A binder for this site on the small ribosomal subunit protein bS6, from an Omnitrophica bacterium, had to cover greasy and polar chemistry at once. The target's strands offered aliphatic and aromatic side chains, but charged residues lay among them, and the neighboring loops presented backbone groups that are costly to bury without a hydrogen-bond partner.

Target sequence: MNRYELVYIVDAHAPQAARDEITKQVTEAASKSDVKVINSQVWLERHRMSFPIKKVWEGTYYLLNIEAPMAAINKMQAFLRLNEQILRFLAIRQENKSA

Starting antibody Fv: VH: QVQLVQSGAEVKKPGSSVKVSCKASGGSISDLPISWVRQAPGQGLEWMGWIIRALAPVNYAQKFQGRVIITADESSNTAYMELNSLKSEDTAVYYCAKQRYGSENDNSSLFHGAFGIWGQGTMVTVSS VL: DIVLTQTPLSLPVSLGDQASISCRSSQSLLNSDGNTYLHWYLQKPGQSPKLLIYKVSNRASGVPDRFSGSGSGTDFTLKISRVEAEDLGVYFCSQTLNFEEITFGAGTKLELK

All structures and binding effects described here were computed, not measured. The binder's heavy and light chain residues carry the prefixes H: and L:, and unprefixed residues belong to the target. Numbering runs sequentially along each chain.

The starting design was the first lead. Its CDR-H2 loop lay across the target's strands and along the loop around Ser50, while CDR-H3 reached Glu5, Trp43 and Ile92.

## Step 1: H:Arg53 and H:Arg100

The opening step put histidine in place of H:Arg53, which rested against Phe51 near the like-charged Arg88, and tyrosine in place of H:Arg100, which had no stable target contact. Predicted binding worsened.

The histidine kept Phe51 and the tyrosine found no partner. The binder shifted, gaining contacts with Trp43, His47 and Ser50 but losing others with Arg3, Ile92 and Gln94. That shift may have outweighed any relief from charge repulsion.

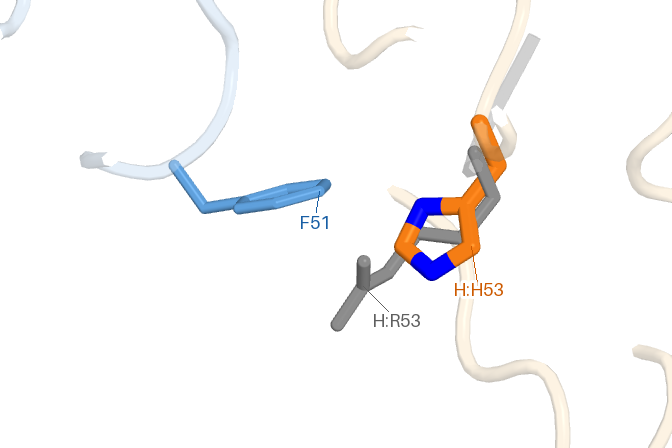
Histidine in place of H:Arg53 beside Phe51, with the old side chain gray, the new one orange and target residues blue. In every panel, a dashed line is a polar contact in that particular model; the discussion ignores those that don't recur across predictions.

## Step 2: H:Ala54

Next came glycine in place of H:Ala54, whose backbone hydrogen-bonded to Arg88. Modeling suggested that the binder lost a great deal of affinity.

The hydrogen bond survived, but the binder moved toward Arg48 and Ser50 and let go of Arg3, Ile9 and Ile92. Glycine gives a backbone extra freedom, so it probably loosened CDR-H2.

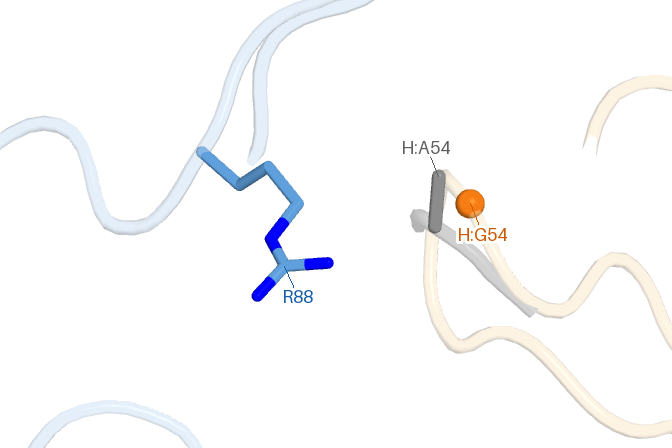
Glycine in place of H:Ala54, shown with Arg88.

## Step 3: H:Ala54 and H:Asn105

Glycine in place of H:Ala54, the partner of Arg88, was paired with aspartate in place of H:Asn105, a CDR-H3 residue with no lasting target contact. This binder was predicted to engage the target far less tightly than the current lead.

No reliable binding geometry emerged. The glycine's effect in step 2 could have been enough to explain the drop.

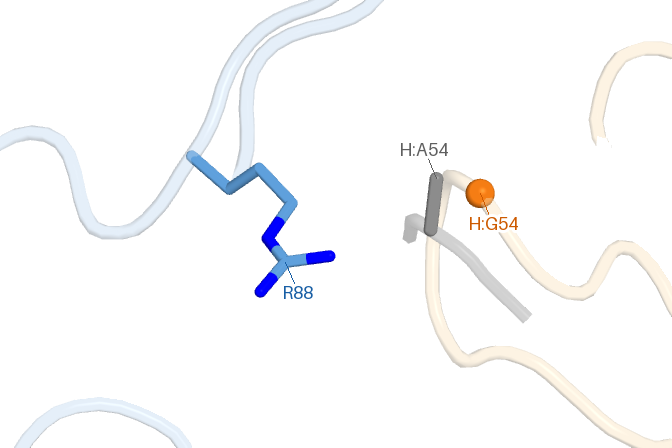
Glycine in place of H:Ala54, with Arg88 drawn.

## Step 4: H:Pro57

This step tested alanine in place of H:Pro57, a CDR-H2 residue nestled against Trp43 and Tyr61. The variant outperformed the current lead in predicted binding and replaced it.

Alanine touched only Tyr61, while neighboring H:Val58 gained Ser50, and L:Asp33 lost its hydrogen bonds to Arg3 and Gln94. Removing proline's ring may have let CDR-H2 settle more comfortably along the target's loop.

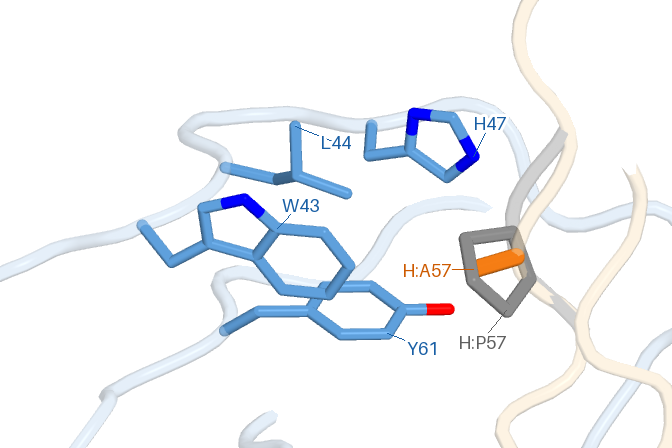
Alanine in place of H:Pro57, among Trp43, Leu44, His47 and Tyr61.

## Step 5: H:Leu55

The mutation here was phenylalanine in place of H:Leu55, which sat on Val7, Ile9 and Leu90 and hydrogen-bonded to Tyr61 through its backbone. The variant was predicted to be a much weaker binder than the current lead.

The ring kept those contacts and added packing with Tyr61 and Phe89, but H:Val58 lost Ser50. Touching more residues did not help, perhaps because this hydrophobic patch suited leucine's shape better than a broad, rigid ring.

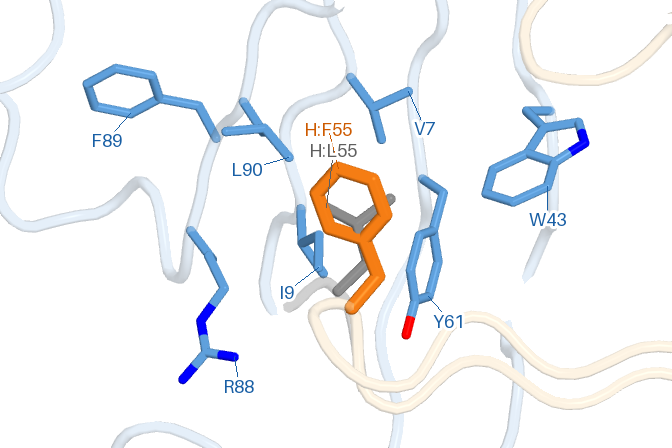
Phenylalanine in place of H:Leu55, surrounded by Val7, Ile9, Tyr61, Phe89 and Leu90.

## Step 6: H:Leu55 and H:Phe111

Asparagine went in place of H:Leu55, over Val7, Ile9 and Leu90, and proline in place of H:Phe111, which leaned on Trp43 and Leu63. With both present, the binder was expected to bind far worse.

The complex could not be modeled with confidence. A polar amide on a greasy patch and a proline constraining CDR-H3 were both plausible causes.

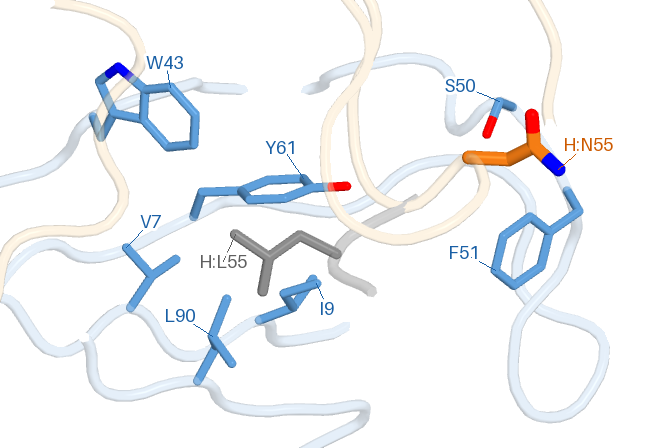
Asparagine in place of H:Leu55 near Val7, Ile9 and Leu90, with the variant laid onto the earlier design's pose.

## Step 7: H:Ser109

This step introduced asparagine in place of H:Ser109, which only grazed Glu5 from CDR-H3. Predicted binding held, and the current lead stayed.

Asparagine brushed Glu5 and Leu63 without firmly engaging either. One small polar residue seemed as good as another at so loose a contact.

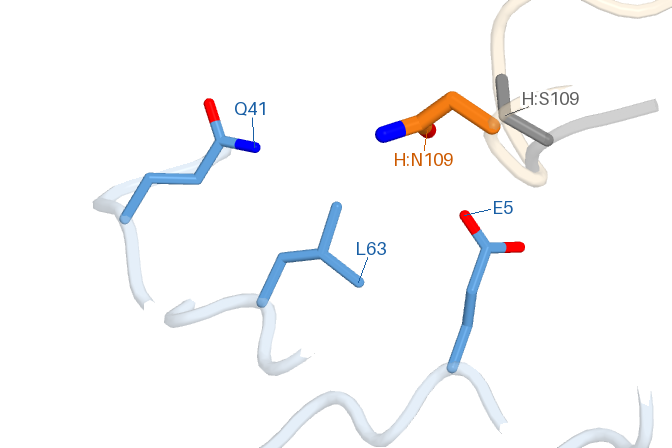
Asparagine in place of H:Ser109 near Glu5, Gln41 and Leu63, with the old binder laid onto the new pose.

## Step 8: H:Arg53 and H:Phe111

Glutamate was tried in place of H:Arg53, beside Phe51 and Arg88, along with leucine in place of H:Phe111, against Trp43 and Leu63. Modeling suggested that the binder retained its affinity, so neither mutation was carried forward.

Leucine kept both of phenylalanine's contacts. Glutamate might have paired with Arg88, but it only skimmed that residue and Phe51, which may be why reversing the charge brought no evident reward.

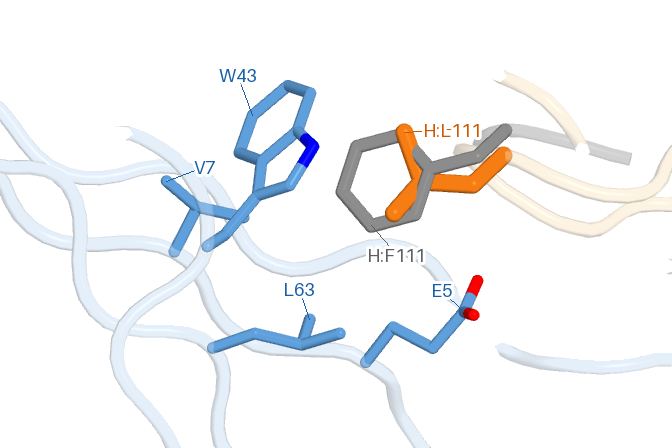
Leucine in place of H:Phe111, next to Glu5, Val7, Trp43 and Leu63.

## Step 9: H:Arg53 and H:Ala56

This step combined tryptophan in place of H:Arg53, the neighbor of Phe51 and Arg88, with methionine in place of H:Ala56. That alanine fitted against Met49, Phe51 and Ile53, and its backbone hydrogen-bonded to Ser50 and Tyr61. The resulting binder was predicted to engage much less tightly than the current lead.

Tryptophan made no stable contact. Methionine reached Arg88 but gave up one hydrogen bond to Ser50, while H:Leu55 lost Ile9 and H:Val58 lost Ser50. The added bulk may have pried CDR-H2 out of position.

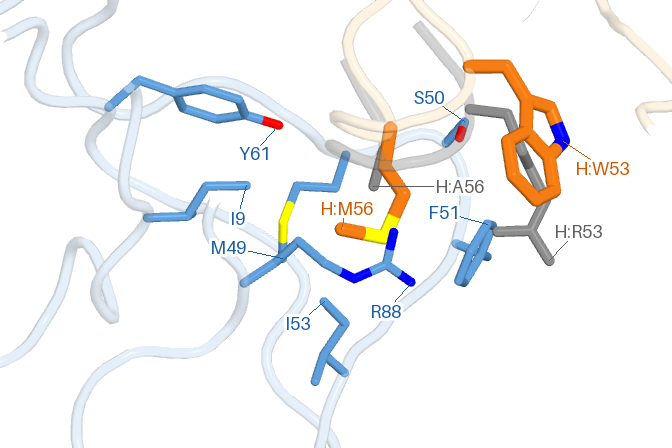
Methionine in place of H:Ala56 and tryptophan in place of H:Arg53, with Met49, Ser50, Phe51, Ile53 and Arg88.

## Step 10: H:Ala54 and H:Ala56

Lysine was set in place of H:Ala54, by Arg88, and tryptophan in place of H:Ala56, against the loop around Ser50. In predicted binding, the variant fell far short of the current lead.

Both kept their backbone hydrogen bonds, and lysine gained Leu90. However, tryptophan lost Met49, and H:Arg53 and H:Asp31 came away from Phe51 and Leu90, respectively. Crowding, or another positive charge near Arg88, may have outweighed new CDR-H3 contacts with Arg93, Gln94 and Glu95.

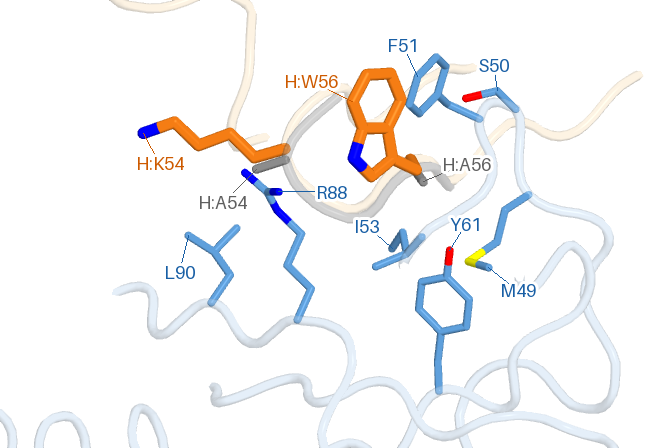
Tryptophan in place of H:Ala56 and lysine in place of H:Ala54, with Met49, Ser50, Phe51, Arg88 and Leu90.

## Step 11: H:Arg53 and H:Phe111

Histidine in place of H:Arg53, next to Phe51 and Arg88, was combined with glycine in place of H:Phe111, which covered Trp43 and Leu63. The variant was predicted to be a stronger binder and became the current lead.

Histidine kept Phe51 without the charge repulsion, and glycine hardly reached Trp43. H:Ile52 now met Trp43 and H:Tyr101 hydrogen-bonded to Glu5, although contacts with Ile9, Leu90 and Ile92 were lost. Removing the ring may have let the loops reseat, but neither mutation was tested alone, and the same histidine had been part of a losing pair in step 1.

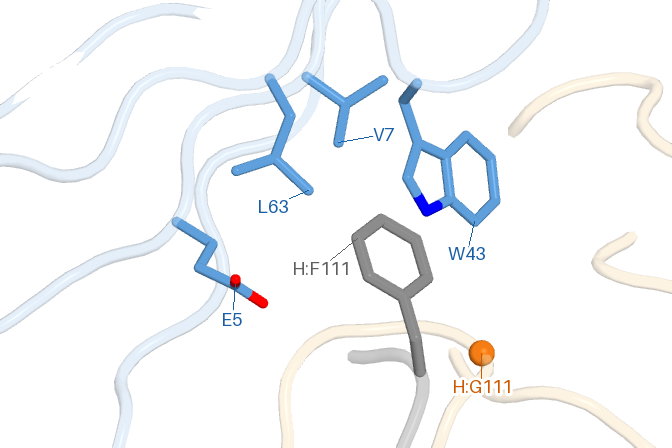
Glycine in place of H:Phe111, shown with Glu5, Val7, Trp43 and Leu63.

## Step 12: H:Ala56 and H:Tyr101

Isoleucine went in place of H:Ala56, which lay against Met49, Ser50 and Phe51. Histidine went in place of H:Tyr101, which hydrogen-bonded to Glu5 and touched Ile92 and Gln94. With this pair, the binder was expected to bind worse.

Histidine kept Glu5 and Ile92 but lost Gln94. Isoleucine touched more of the target yet dropped a hydrogen bond to Ser50, and its CDR-H2 neighbors lost contacts with Phe51, Arg88 and Ser50. As in steps 9 and 10, crowding at H:56 was a likely contributor.

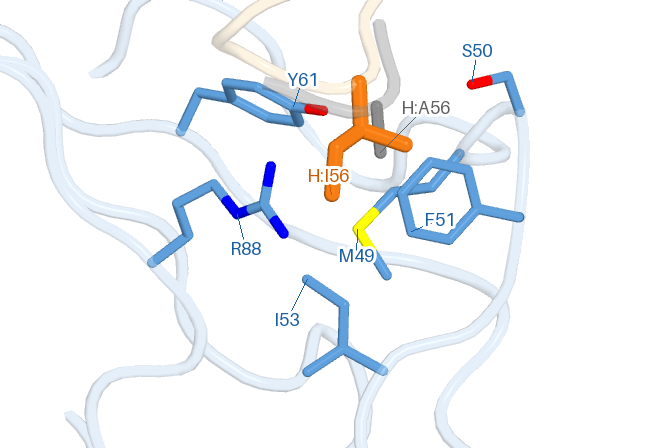
Isoleucine in place of H:Ala56, among Met49, Ser50, Phe51, Ile53, Tyr61 and Arg88.

## Step 13: H:His53 and H:Asn105

This step brought asparagine in place of H:His53, which rested on Phe51, and aspartate in place of H:Asn105, which hovered near Glu95, Asn96 and Lys97. Predicted binding was essentially unchanged, and the current lead stayed.

Asparagine only brushed Phe51 and Arg88, aspartate sat near the like-charged Glu95, and H:Tyr101 lost Gln94. Both positions were probably peripheral enough to absorb these changes.

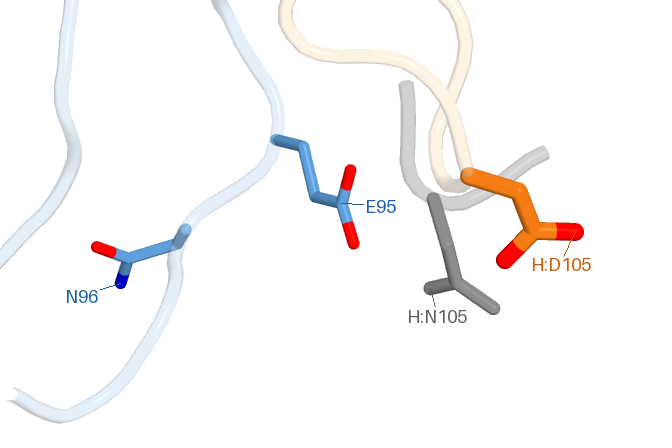
Aspartate in place of H:Asn105, near Glu95 and Asn96.

## Step 14: H:Leu55 and H:Gly102

Isoleucine was tried in place of H:Leu55, now seated on Val7 and Leu90, with tryptophan in place of H:Gly102, which skirted Arg93, Gln94 and Glu95. Modeling suggested that the binder lost affinity.

Isoleucine kept Leu90 but traded Val7 for Trp43 and Tyr61. Tryptophan lay against Glu5 and Gln94, while H:Tyr101 lost Gln94. Either isoleucine's different branching or the new bulk in CDR-H3 could have spoiled the fit.

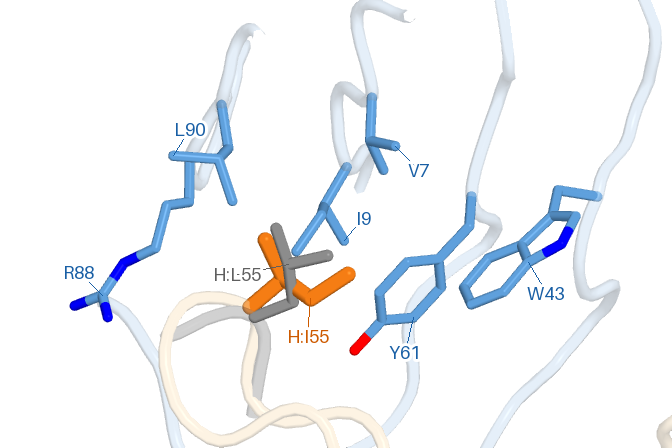
Isoleucine in place of H:Leu55, with Val7, Ile9, Trp43, Tyr61 and Leu90.

## Step 15: H:Ala54

Here threonine stood in place of H:Ala54, whose backbone still bonded to Arg88. This binder was predicted to engage about as tightly as the current lead and was not adopted.

Threonine preserved the hydrogen bond and added contact with Leu90. Unlike glycine, a small side chain apparently sufficed to keep the loop in shape.

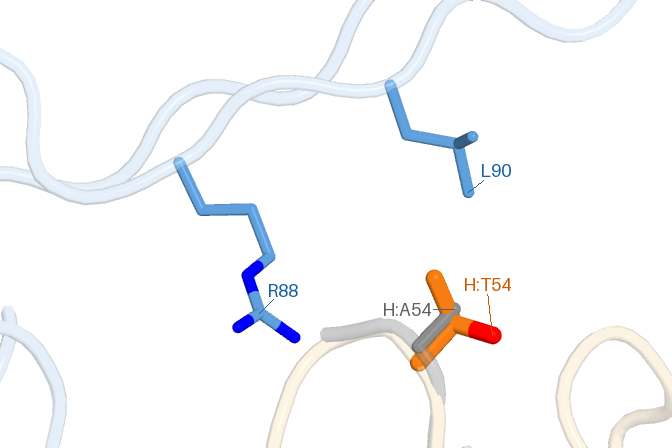
Threonine in place of H:Ala54, beside Arg88 and Leu90.

## Step 16: L:Lys55

In CDR-L2, isoleucine went in place of L:Lys55, which had formed a salt bridge with Glu95 in the starting design but had no lasting contact in the current lead. In the predictions, the variant performed like the current lead, which was kept.

Isoleucine found no partner either, so this position probably contributed little.

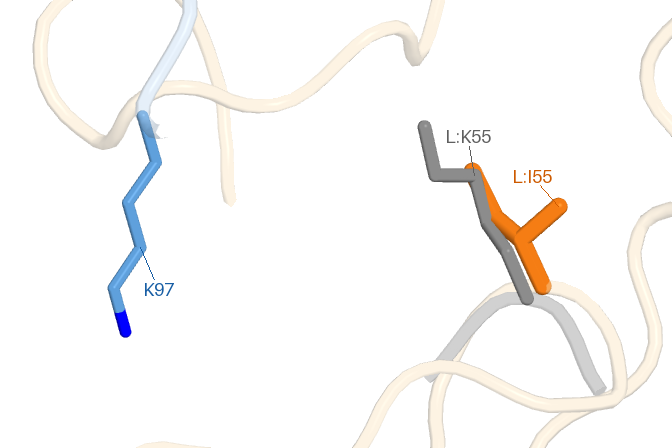
Isoleucine in place of L:Lys55, shown with Lys97.

## Step 17: H:Tyr101

This step put glutamate in place of H:Tyr101, the partner of Glu5, Ile92 and Gln94. The variant's predicted binding was about the same as that of the current lead, which again stayed.

Glutamate made no stable target contact, and L:Glu100 lost Leu44. The contacts did not explain why these losses cost so little.

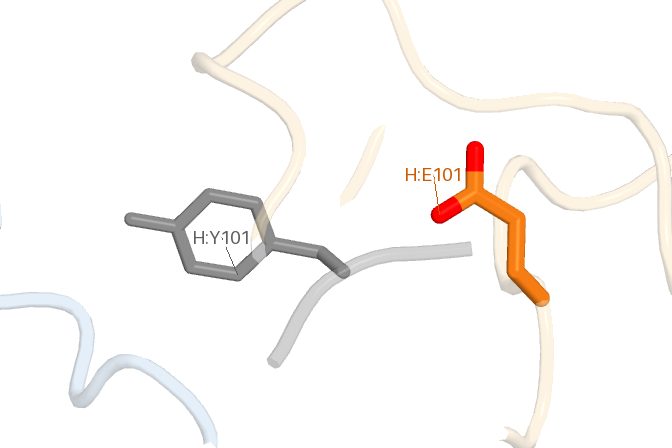
Glutamate in place of H:Tyr101, with the old binder laid onto the new pose and no target residue close enough to draw.

## Step 18: H:Ser108 and H:Leu110

Alanine went in place of H:Ser108, whose backbone hydrogen-bonded to Gln94, and serine in place of H:Leu110, which touched Trp43 and bonded through its backbone to Glu5 and Trp43. With both present, the binder was expected to bind worse.

Serine still engaged Glu5 and Trp43, but alanine lost Gln94 and only grazed Glu5 and Asn65. H:Tyr101 and H:Ser109 both lost their hydrogen bonds to Glu5, suggesting that the pair had unsettled the polar network of CDR-H3.

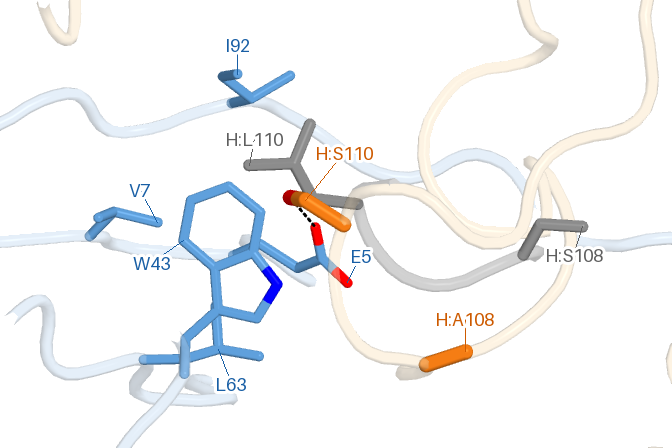
Serine in place of H:Leu110 and alanine in place of H:Ser108, with Glu5, Val7, Trp43, Leu63 and Ile92.

## What this target wanted

The best design came from step 11, with alanine in place of H:Pro57, histidine in place of H:Arg53 and glycine in place of H:Phe111. Its interface was modeled confidently, and its predicted binding was far better than the starting design's.

Final sequence: VH: QVQLVQSGAEVKKPGSSVKVSCKASGGSISDLPISWVRQAPGQGLEWMGWIIHALAAVNYAQKFQGRVIITADESSNTAYMELNSLKSEDTAVYYCAKQRYGSENDNSSLGHGAFGIWGQGTMVTVSS VL: DIVLTQTPLSLPVSLGDQASISCRSSQSLLNSDGNTYLHWYLQKPGQSPKLLIYKVSNRASGVPDRFSGSGSGTDFTLKISRVEAEDLGVYFCSQTLNFEEITFGAGTKLELK

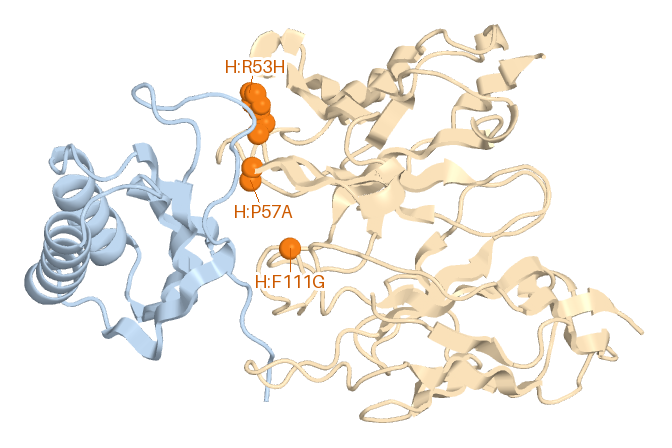
The whole final complex, with the target pale blue, the binder pale orange and side chains that differ from the start as orange spheres.

The predictions favored a closely fitted CDR-H2 with backbone hydrogen bonds to His47, Ser50, Tyr61 and Arg88. That meant alanine or threonine at H:54, leucine at H:55 over Val7 and Leu90, alanine at H:56 against Met49 and Phe51, and alanine over proline at H:57.

Trp43 was covered by H:Trp50, H:Ile52, H:Leu110 and L:Phe99, and H:111 needed no large side chain, at least with histidine at H:53. The predictions also favored keeping H:Ser108 and H:Leu110 together, with their backbone bonds to Gln94, Glu5 and Trp43. H:53, H:101, H:105, H:109 and L:55 were more forgiving.

The clearest things to avoid were glycine at H:54 and phenylalanine at H:55. Every variant that enlarged H:56 also lost predicted affinity, though each carried a second mutation. Across this site, the predictions favored side chains that let the backbone sit close over those that merely touched more of the target.